Reshaping an antibody Fv against a YcgL domain

The target is the YcgL domain-containing protein COC09_02890 from a Gammaproteobacteria bacterium: MTTQTERTCEIYRCSYKEGMYLYIDKKDKLDDLPDALKKKIGQPELSMTLTITAETKLANANPKAILAALDTQGFYLQMPINPIDYMQEVNEQNYFLGKESG

The starting Fv, numbered sequentially along each chain, is: VH: EVQLLESGGGLVQPGGSLRLSCAASGFNIGNYEAMWVRQAPGKGLEWVSGIYAGEGLTVYADSVKGRFTISRDNSKNTLYLQMNSLRAEDTAVYYCAYTYYSRTTLTVRNIWGQGTMVTVSS VL: DIQMTQSPSTLSASVGDRVTITCRASQSVSSYLAWYQQKPGKAPKLLIYKASILLSGVPSRFSGSGSGTEFTLTISSLQPDDFATYYCQQFNDGFTFGQGTKVEIK

In silico complex, binder last:
């Protein structure tokens, strides 16, 4: 098995949930991926193609985690960020500590 | 040194609940593939629950759907299995396991804990 | 759940023998199949990933082949350390194990 330092990835928007994205290597076929994934994602729609390295800057995903998943299972599924849960966590920390923590 | 340590097992009555923990040390669990596997005394391996690498793709064996919930907390570097409505047939040693590709060693890693015993008995 | 059936359930063999274990899936699992070894009182150990990829540190006498519904684990020349129980596992949909094959000394 040869580790690739970069991968040209297709990034699909998944209809099941807004903000759900699927990363696969362009050389791979969506139909060849595990059935567990295909049952979860609804209708995938190609959003973009991007070459990813460990240093690629991505807004809401870790490129190293993406490459690691592509090295084993052949896909990486990204879920939407829930801003309400984040704000609730921050508010609980501030209340408990009495001020913003670092 | 990379290790997984399960805890939270014990004796529980039918219908009861337990929460198993799988604490990782020596590596960050991140978004790696993980699973819970059980083995009743003298029996074979039975998959219980898992997470595919990435975010949110959780799967359950038919025998535990609706009763068990897998989750993980990256800030605590810990995988969990919440077990509700326990039955006698859930009695087993429960293992956690991770599988990932290490780009440091350029190889697939597969890490198992030592197991924790769950006994469901009147 | 996808059913995984191993053959044989128990196998008696001598050191030096070629050992073949088969695993059949109830539906196609493509190449999403792994092989594990387990010795009494120990956690399982992954040998083969994605049907044919040998993990680092696993002796080269172990090999895996197959795709779809039929898979084979082969030990080309059985060694004393290889007496154990072997499990296939599909990971196409969930992570279901076969029932196991116990390899015993003849």
């Amino acid at each position: 098995m040869t580790t690739q330092t970069e991968r040209t990835c297709e990034i699909y928007r998944c209809s099941y949930k807004e903000g759900m994205y699927l990363y696969i290597d362009k050389k791979d076929k969506l139909d060849d991926l595990p059935d567990a994934l295909k049952k979860k994602i609804g209708q995938p729609e190609l959003s973009m193609t991007l070459t990813i390295t460990a240093e690629t800057k991505l807004a809401n995903a870790n490129p190293k985690a993406i490459l690691a998943a592509l090295d084993t299972q052949g896909f990486y599924l990204q879920m939407p960020i829930n801003p309400i849960d984040y704000m609730q966590e921050v508010n609980e920390q501030n209340y408990f500590l009495g001020k913003e923590s670092g | 040194e990379v290790q997984l340590l399960e805890s939270g097992g014990g004796l529980v009555q039918p219908g009861g609940s337990l929460r198993l923990s799988c604490a990782a040390s020596g590596f960050n669990i991140g978004n790696y593939e993980a699973m819970w596997v059980r083995q009743a005394p003298g029996k074979g391996l039975e998959w219980v629950s898992g997470i595919y690498a990435g975010e949110g793709l959780t799967v359950y064996a038919d025998s535990v759907k609706g009763r068990f919930t897998i989750s993980r907390d990256n800030s605590k570097n810990t995988l969990y299995l919440q077990m509700n409505s326990l039955r006698a047939e859930d009695t087993a040693v429960y293992y956690c396991a991770y599988t990932y590709y290490s780009r440091t060693t350029l190889t697939v890693r597969n890490i198992w804990g030592q197991g924790t015993m769950v006994t469901v008995s009147s | 759940d996808i059913q995984m059936t191993q053959s044989p359930s128990t196998l008696s063999a001598s050191v030096g023998d070629r050992v073949t274990i088969t695993c059949r899936a109830s539906q196609s699992v493509s190449s999403y199949l792994a092989w594990y070894q387990q010795k009494p009182g120990k956690a399982p150990k992954l040998l083969i990933y994605k049907a044919s990829i040998l993990l680092s540190g696993v002796p080269s006498r172990f090999s895996g082949s197959g795709s779809g519904t039929e898979f084979t684990l082969t030990i080309s020349s059985l060694q004393p350390d290889d007496f154990a129980t072997y499990y296939c596992q599909q990971f196409n949909d969930g992570f279901t194990f076969g029932q196991g094959t116990k390899v015993e000394i003849k």

Every structure here, and every verdict on whether binding rises, falls or holds, is computed rather than measured.

Is there any binding penalty from VH N31->D/VH Y52->W? Yes, one is predicted, so the starting design remains the parent. In CDR-H1, N31 hydrogen-bonds to target Y76, while Y52 in CDR-H2 rests against target A36, Q73 and F75. The variant cannot be placed reliably, so its contacts are unknown; either the new charge or the larger ring could be responsible.

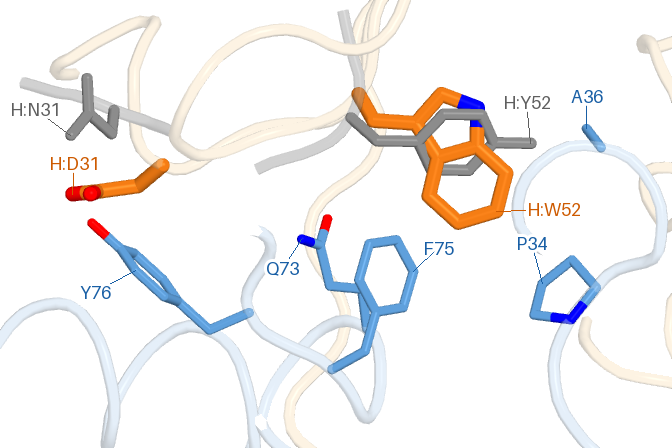
VH Y52->W and VH N31->D near target Q73, F75 and Y76, with old side chains gray, new ones orange and target residues blue. These views use one predicted model apiece and draw its polar contacts as dashes; the text follows the consensus of the predictions, so the two can differ.

Would you keep the VH A53->L/VL D93->E variant or drop it? Drop it; predicted binding suffers badly. VH A53 touches target A69 and hydrogen-bonds through its backbone to target Q73. VL D93, in CDR-L3, forms a salt bridge with target K39. No dependable pose emerges. Leucine may crowd a spot suited to a methyl group, or the longer glutamate may misplace its charge.

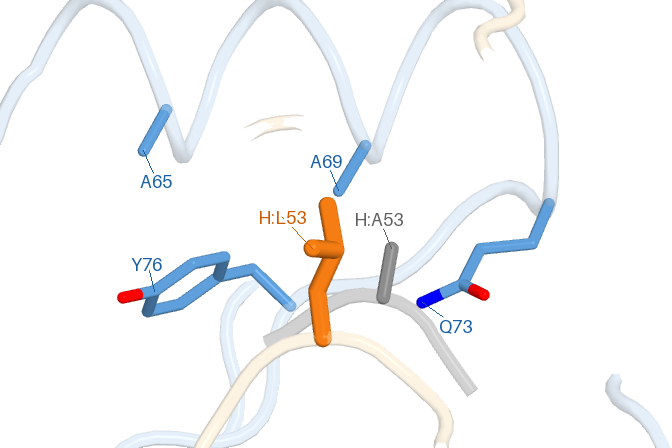
VH A53->L, overlaid on the parent's pose, near target A69 and Q73.

Does VH L57->F/VH Y101->E favour binding or disfavour it? The prediction strongly favours it, and this variant becomes the parent. F57 in CDR-H2 keeps leucine's contacts with target A36, L37, K40 and F75 and also reaches target L77, plausibly filling this largely hydrophobic patch better. In CDR-H3, Y101 lay against target M1, T3 and D71; E101 instead makes a backbone hydrogen bond to target T72. The pose shifts, and VH S102 and R103 gain hydrogen bonds to target D71. VH N31, Y52 and A53 lose their contacts with target Y76, A36 and A69, respectively. Neither mutation can take sole credit.

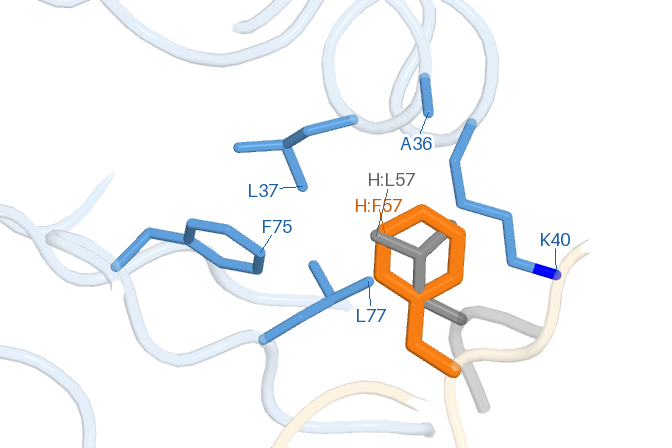
VH L57->F among target A36, L37, K40, F75 and L77.

Does VH I29->F/VH E55->T make the association less stable? Yes, far less stable in the model, so the parent stays. VH position 29 has no lasting target contact with either side chain. E55 in CDR-H2, however, hydrogen-bonds to target Y76 and the backbone of target M79, and lies along target Q78. The variant binds in a different pose, with T55 against target I11, Y23 and M48 and bonded backbone to backbone with target N60. Short, neutral threonine probably cannot replace glutamate's hydrogen bonds.

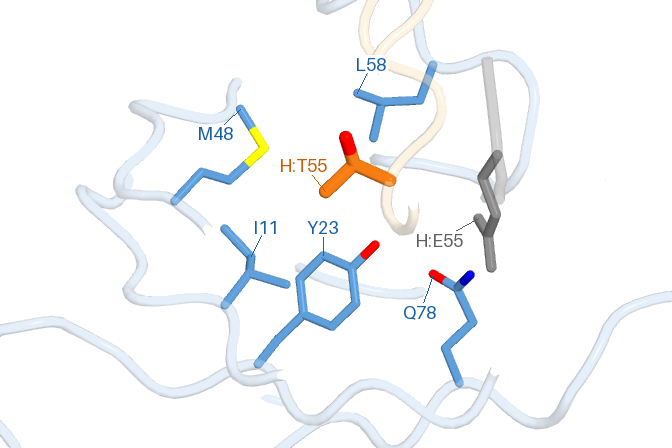
VH E55->T, with the parent overlaid on the variant's pose, near target I11, Y23 and M48.

Relative to the parent, is VH E101->Y/VH S102->H a tighter or a looser binder? Much looser, by prediction, and it is set aside. The parent's E101 backbone bonds to target T72 and its S102 to target D71. The variant finds no trustworthy pose. Adjacent rings may fit poorly in the shifted loop, although the starting design did accommodate Y101.

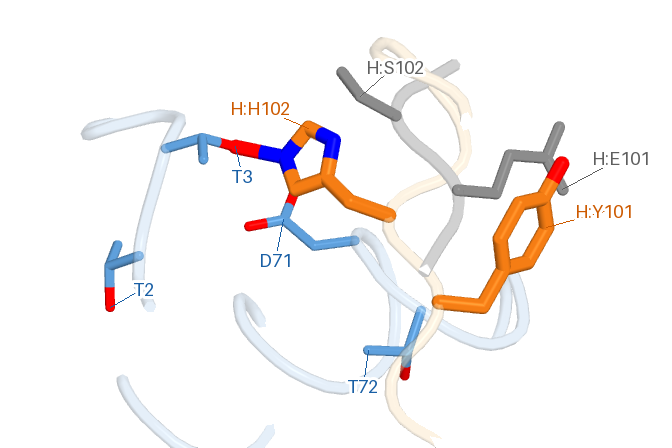
VH S102->H and VH E101->Y near target D71 and T72.

Which way does binding move with VH Y32->E/VL D93->N? Sharply downward in the calculation, leaving the parent in place. VH Y32 only grazes target T72, whereas VL D93 pairs with target K39. Asparagine keeps aspartate's shape but lacks the charge for that salt bridge, and glutamate adds acid to a loop near an acidic part of the target. Both are plausible costs, but the variant's placement is too uncertain to tell.

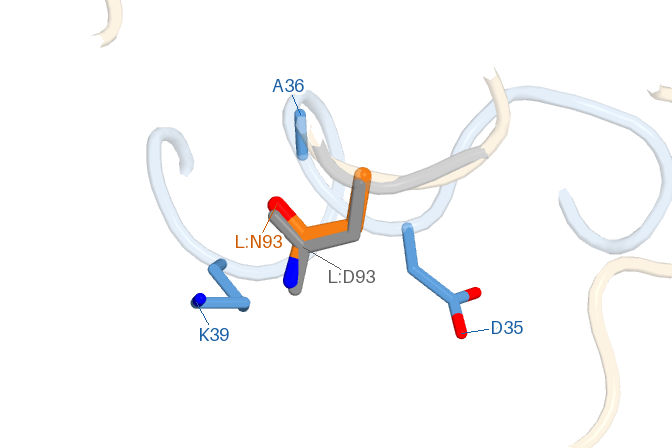
VL D93->N, overlaid on the parent's pose, near target D35, A36 and K39.

Does VH E55->D/VH E101->Y carry a binding penalty? Yes, a large predicted one, and the parent is retained. Aspartate preserves the charge of E55 but is a carbon shorter, so it may fall short of target Y76 and M79. No reliable pose is found. Since Y101 also featured in an earlier loss, this round cannot establish that length alone matters.

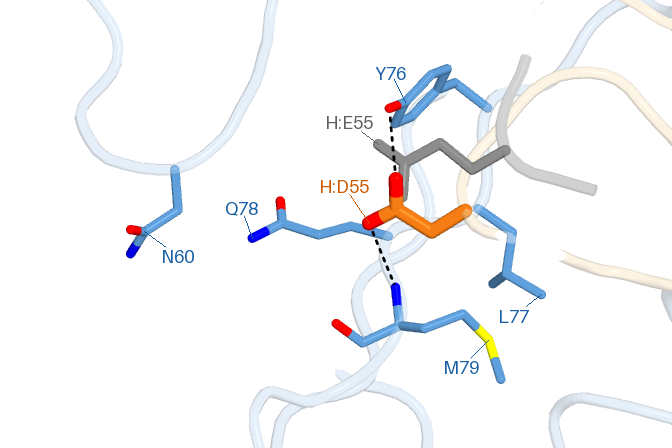
VH E55->D near target Y76, Q78 and M79.

Is VH Y52->W/VH E55->V one to keep or to drop? Drop it; modelled binding is far weaker, with no settled pose. Valine has no side-chain group to accept the hydrogen bonds of E55, and tryptophan must fit where Y52 meets target Q73 and F75. Each position has appeared in a previous loss, so both remain suspects.

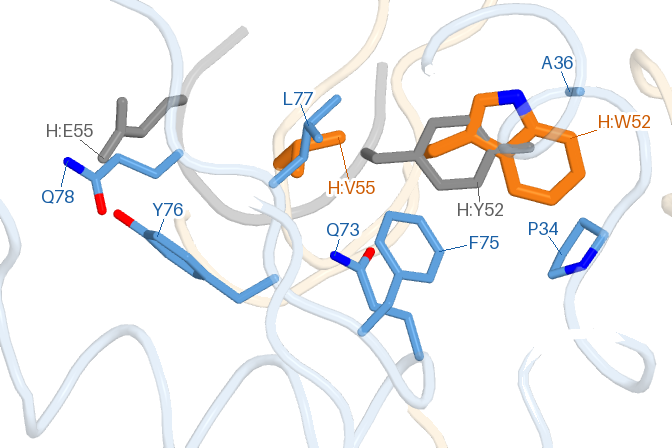
VH E55->V and VH Y52->W, overlaid on the parent's pose, near target Q73, F75 and Y76.

Is binding favoured or disfavoured by VH N31->D/VH S102->Y? It is predicted to be favoured, and both mutations join the parent. N31 only brushed target A68 and T72; D31 sits against A68 and makes a backbone hydrogen bond to T72. Y102 trades serine's bond to target D71 for contact with target M1. VH Y32 settles onto target T72, while VH E101 loses its bond to that residue and VH R103 its bond to the target Q73 backbone. D31 is evidently acceptable here, so the first round's loss may reflect W52 or the earlier pose.

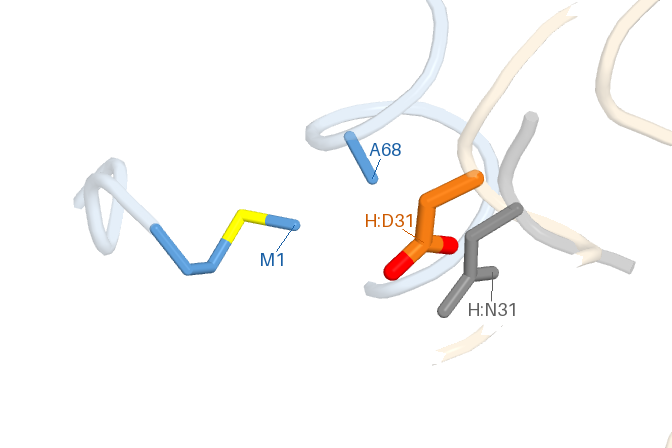
VH N31->D near target M1 and A68.

Does the complex become less stable with VH E55->T/VH Y100->T? Yes, its computed stability falls greatly, and the parent stands. Neither side chain at VH position 100 holds a steady target contact. T55 again leaves target Y76 and M79 for target I11, Y23, M48 and N60. The same relocation with a different companion mutation points toward position 55 as the cause.

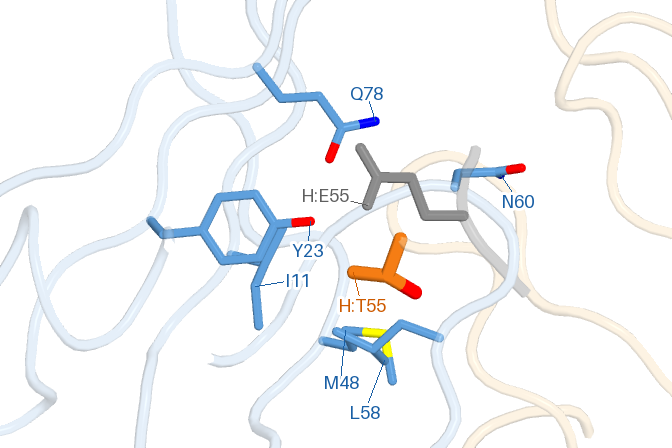
VH E55->T, with the parent overlaid on the variant's pose, near target I11, Y23, M48 and N60.

Does VH G30->N/VH R109->L bind more tightly or more loosely than the parent? Far more loosely, the model says, so it is discarded. Neither G30 in CDR-H1 nor R109 in CDR-H3 consistently touches the target, and the variant has no dependable pose. Contacts do not explain this result; altered loop shape is one possibility, since glycine permits unusual backbone turns.

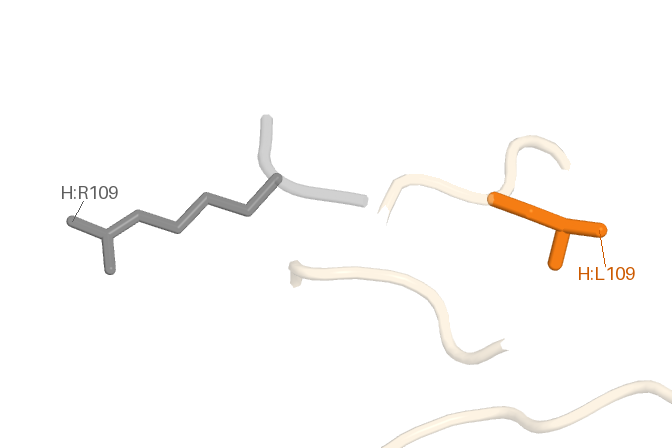
VH R109->L, overlaid on the parent's pose, with no target residue close enough to draw.

In which direction does VH E55->T/VL Y32->F push binding? Steeply downward, as predicted, so the parent is unchanged. VL Y32, in CDR-L1, hydrogen-bonds to the target D32 backbone and leans on target P34. F32 lacks the hydroxyl and, in a different pose, merely skims target S47. T55 once more lands by target I11, Y23, M48 and N60. Because that move also happens with VL Y32 intact, the hydroxyl's own value remains unknown.

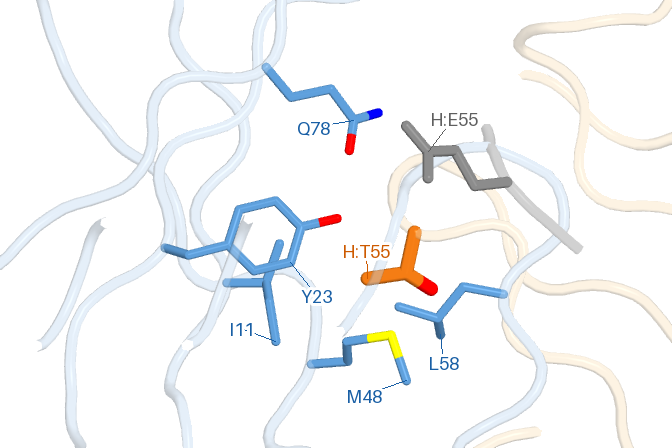
VH E55->T, with the parent overlaid on the variant's pose, near target I11, Y23 and M48.

Any penalty from VH E101->D/VH R103->N? Yes, a heavy one is expected, and neither mutation is kept. E101 now has only glancing contact with target D71 and T72. R103 forms a salt bridge with target D28, bonds backbone to backbone with target D71 and touches target G74. The variant cannot be positioned with confidence. Losing arginine's reach and charge beside these acids seems the likelier cost.

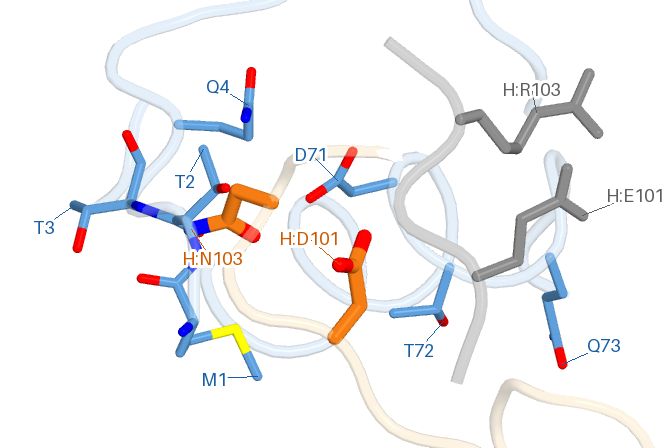
VH R103->N and VH E101->D, overlaid on the parent's pose, near target D71, T72 and Q73.

Would you hold on to VH D31->S/VH Y52->M or let it go? Let it go; predicted binding drops severely, and no clear pose remains. Serine offers less surface than D31 to target A68, while flexible methionine replaces the flat ring lying against target Q73 and F75. Either change might loosen the fit.

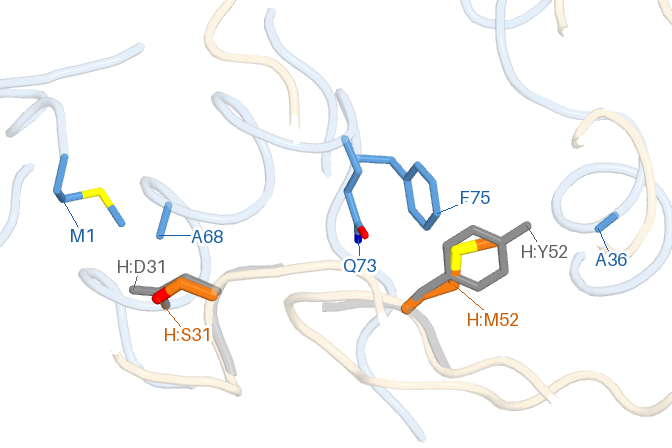
VH D31->S and VH Y52->M, overlaid on the parent's pose, near target A68, Q73 and F75.

Does VH Y32->N/VH G54->S help binding or hinder it? It hinders it greatly in the prediction, and the parent carries on. VH Y32 contacts target M1 and T72, and G54 just brushes target Y76. The variant's pose is unresolved. Asparagine gives up the broad ring, and serine may disturb the turn that presents VH E55.

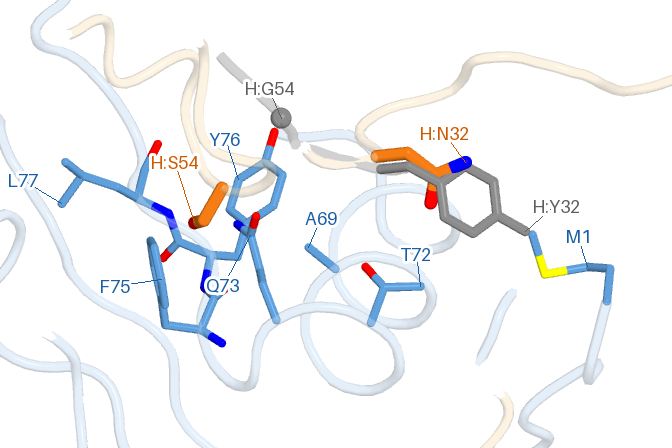
VH Y32->N and VH G54->S, overlaid on the parent's pose, near target M1, T72 and Y76.

Is the association destabilised by VH D31->K/VH F57->M? Yes, markedly so in the calculation, and the variant is dropped. Lysine puts a long, oppositely charged side chain where D31 meets target A68 and T72. Methionine stays hydrophobic but may cover target L37, F75 and L77 less fully than F57. With no credible pose, these explanations cannot be separated.

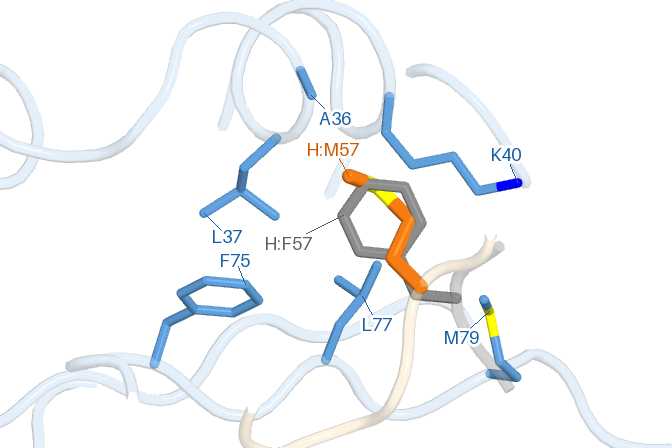
VH F57->M, overlaid on the parent's pose, among target A36, L37, K40, F75 and L77.

Compared with the parent, is VH E33->I/VH Y102->R tighter or looser? Tighter, by prediction, and it becomes the parent. In CDR-H1, E33 scarcely reached target Q73, whereas I33 nestles against target T72 and Q73. R102 exchanges tyrosine's contact with target M1 for a salt bridge to target D71. VH Y100 now hydrogen-bonds to D71 too, and the VH E101 backbone pairs with that of target T72, though VH Y32 loses its contact there. Removing an acid and adding a base plausibly suits this surface, but the credit belongs to the pair.

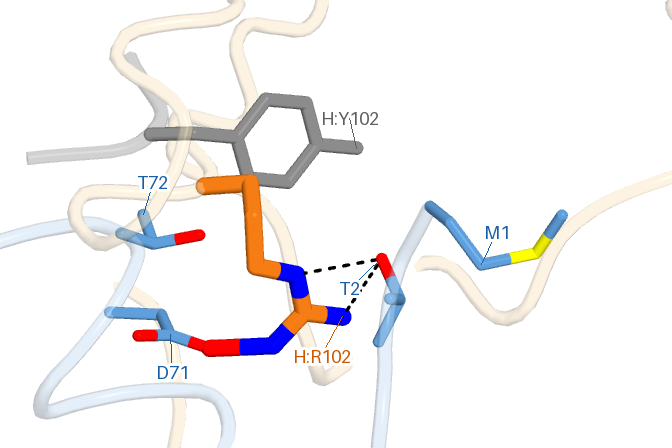
VH Y102->R near target D71 and T72.

The best design overall carries VH N31->D/E33->I/L57->F/Y101->E/S102->R, with VL unchanged. It has a confidently modelled interface and is predicted to bind far better than the start: VH: EVQLLESGGGLVQPGGSLRLSCAASGFNIGDYIAMWVRQAPGKGLEWVSGIYAGEGFTVYADSVKGRFTISRDNSKNTLYLQMNSLRAEDTAVYYCAYTYERRTTLTVRNIWGQGTMVTVSS VL: DIQMTQSPSTLSASVGDRVTITCRASQSVSSYLAWYQQKPGKAPKLLIYKASILLSGVPSRFSGSGSGTEFTLTISSLQPDDFATYYCQQFNDGFTFGQGTKVEIK

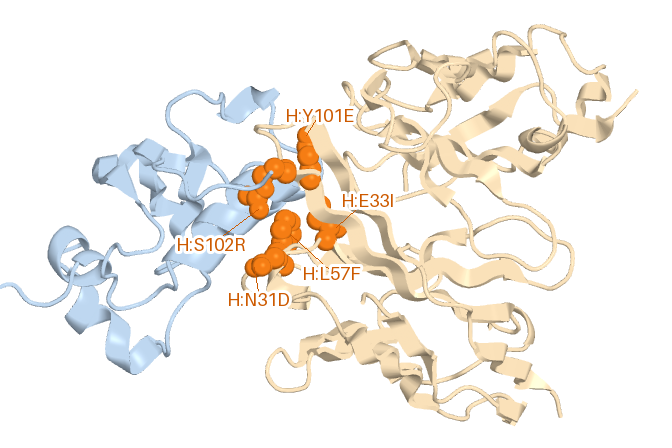
The final complex, with the target pale blue, the Fv pale orange and side chains that differ from the start as orange spheres.

What, then, does this target want? The predictions favour glutamate at VH 55 to hydrogen-bond with target Y76 and M79, and phenylalanine at VH 57 to cover the patch around target L37, F75 and L77. Around target D71, T72 and Q73, they favour arginines at VH 102 and 103, tyrosine at VH 100 and isoleucine at VH 33, supported by backbone hydrogen bonds from VH D31 and E101. VH Y52 and the small A53 complete that surface. On the other side, VL Y32 meets target D32 to P34, VL N92 hydrogen-bonds with target D35, and the acidic VL D93 pairs with target K39.

The predictions argue most consistently against shortening VH 55, especially to threonine. They also discourage replacing VH Y52, enlarging VH A53, restoring tyrosine at VH 101, removing the charge of VH R103 or VL D93, and replacing the glycines at VH 30 and 54. Because mutations always came in pairs, each of these preferences is an inference about a position that was never tested alone.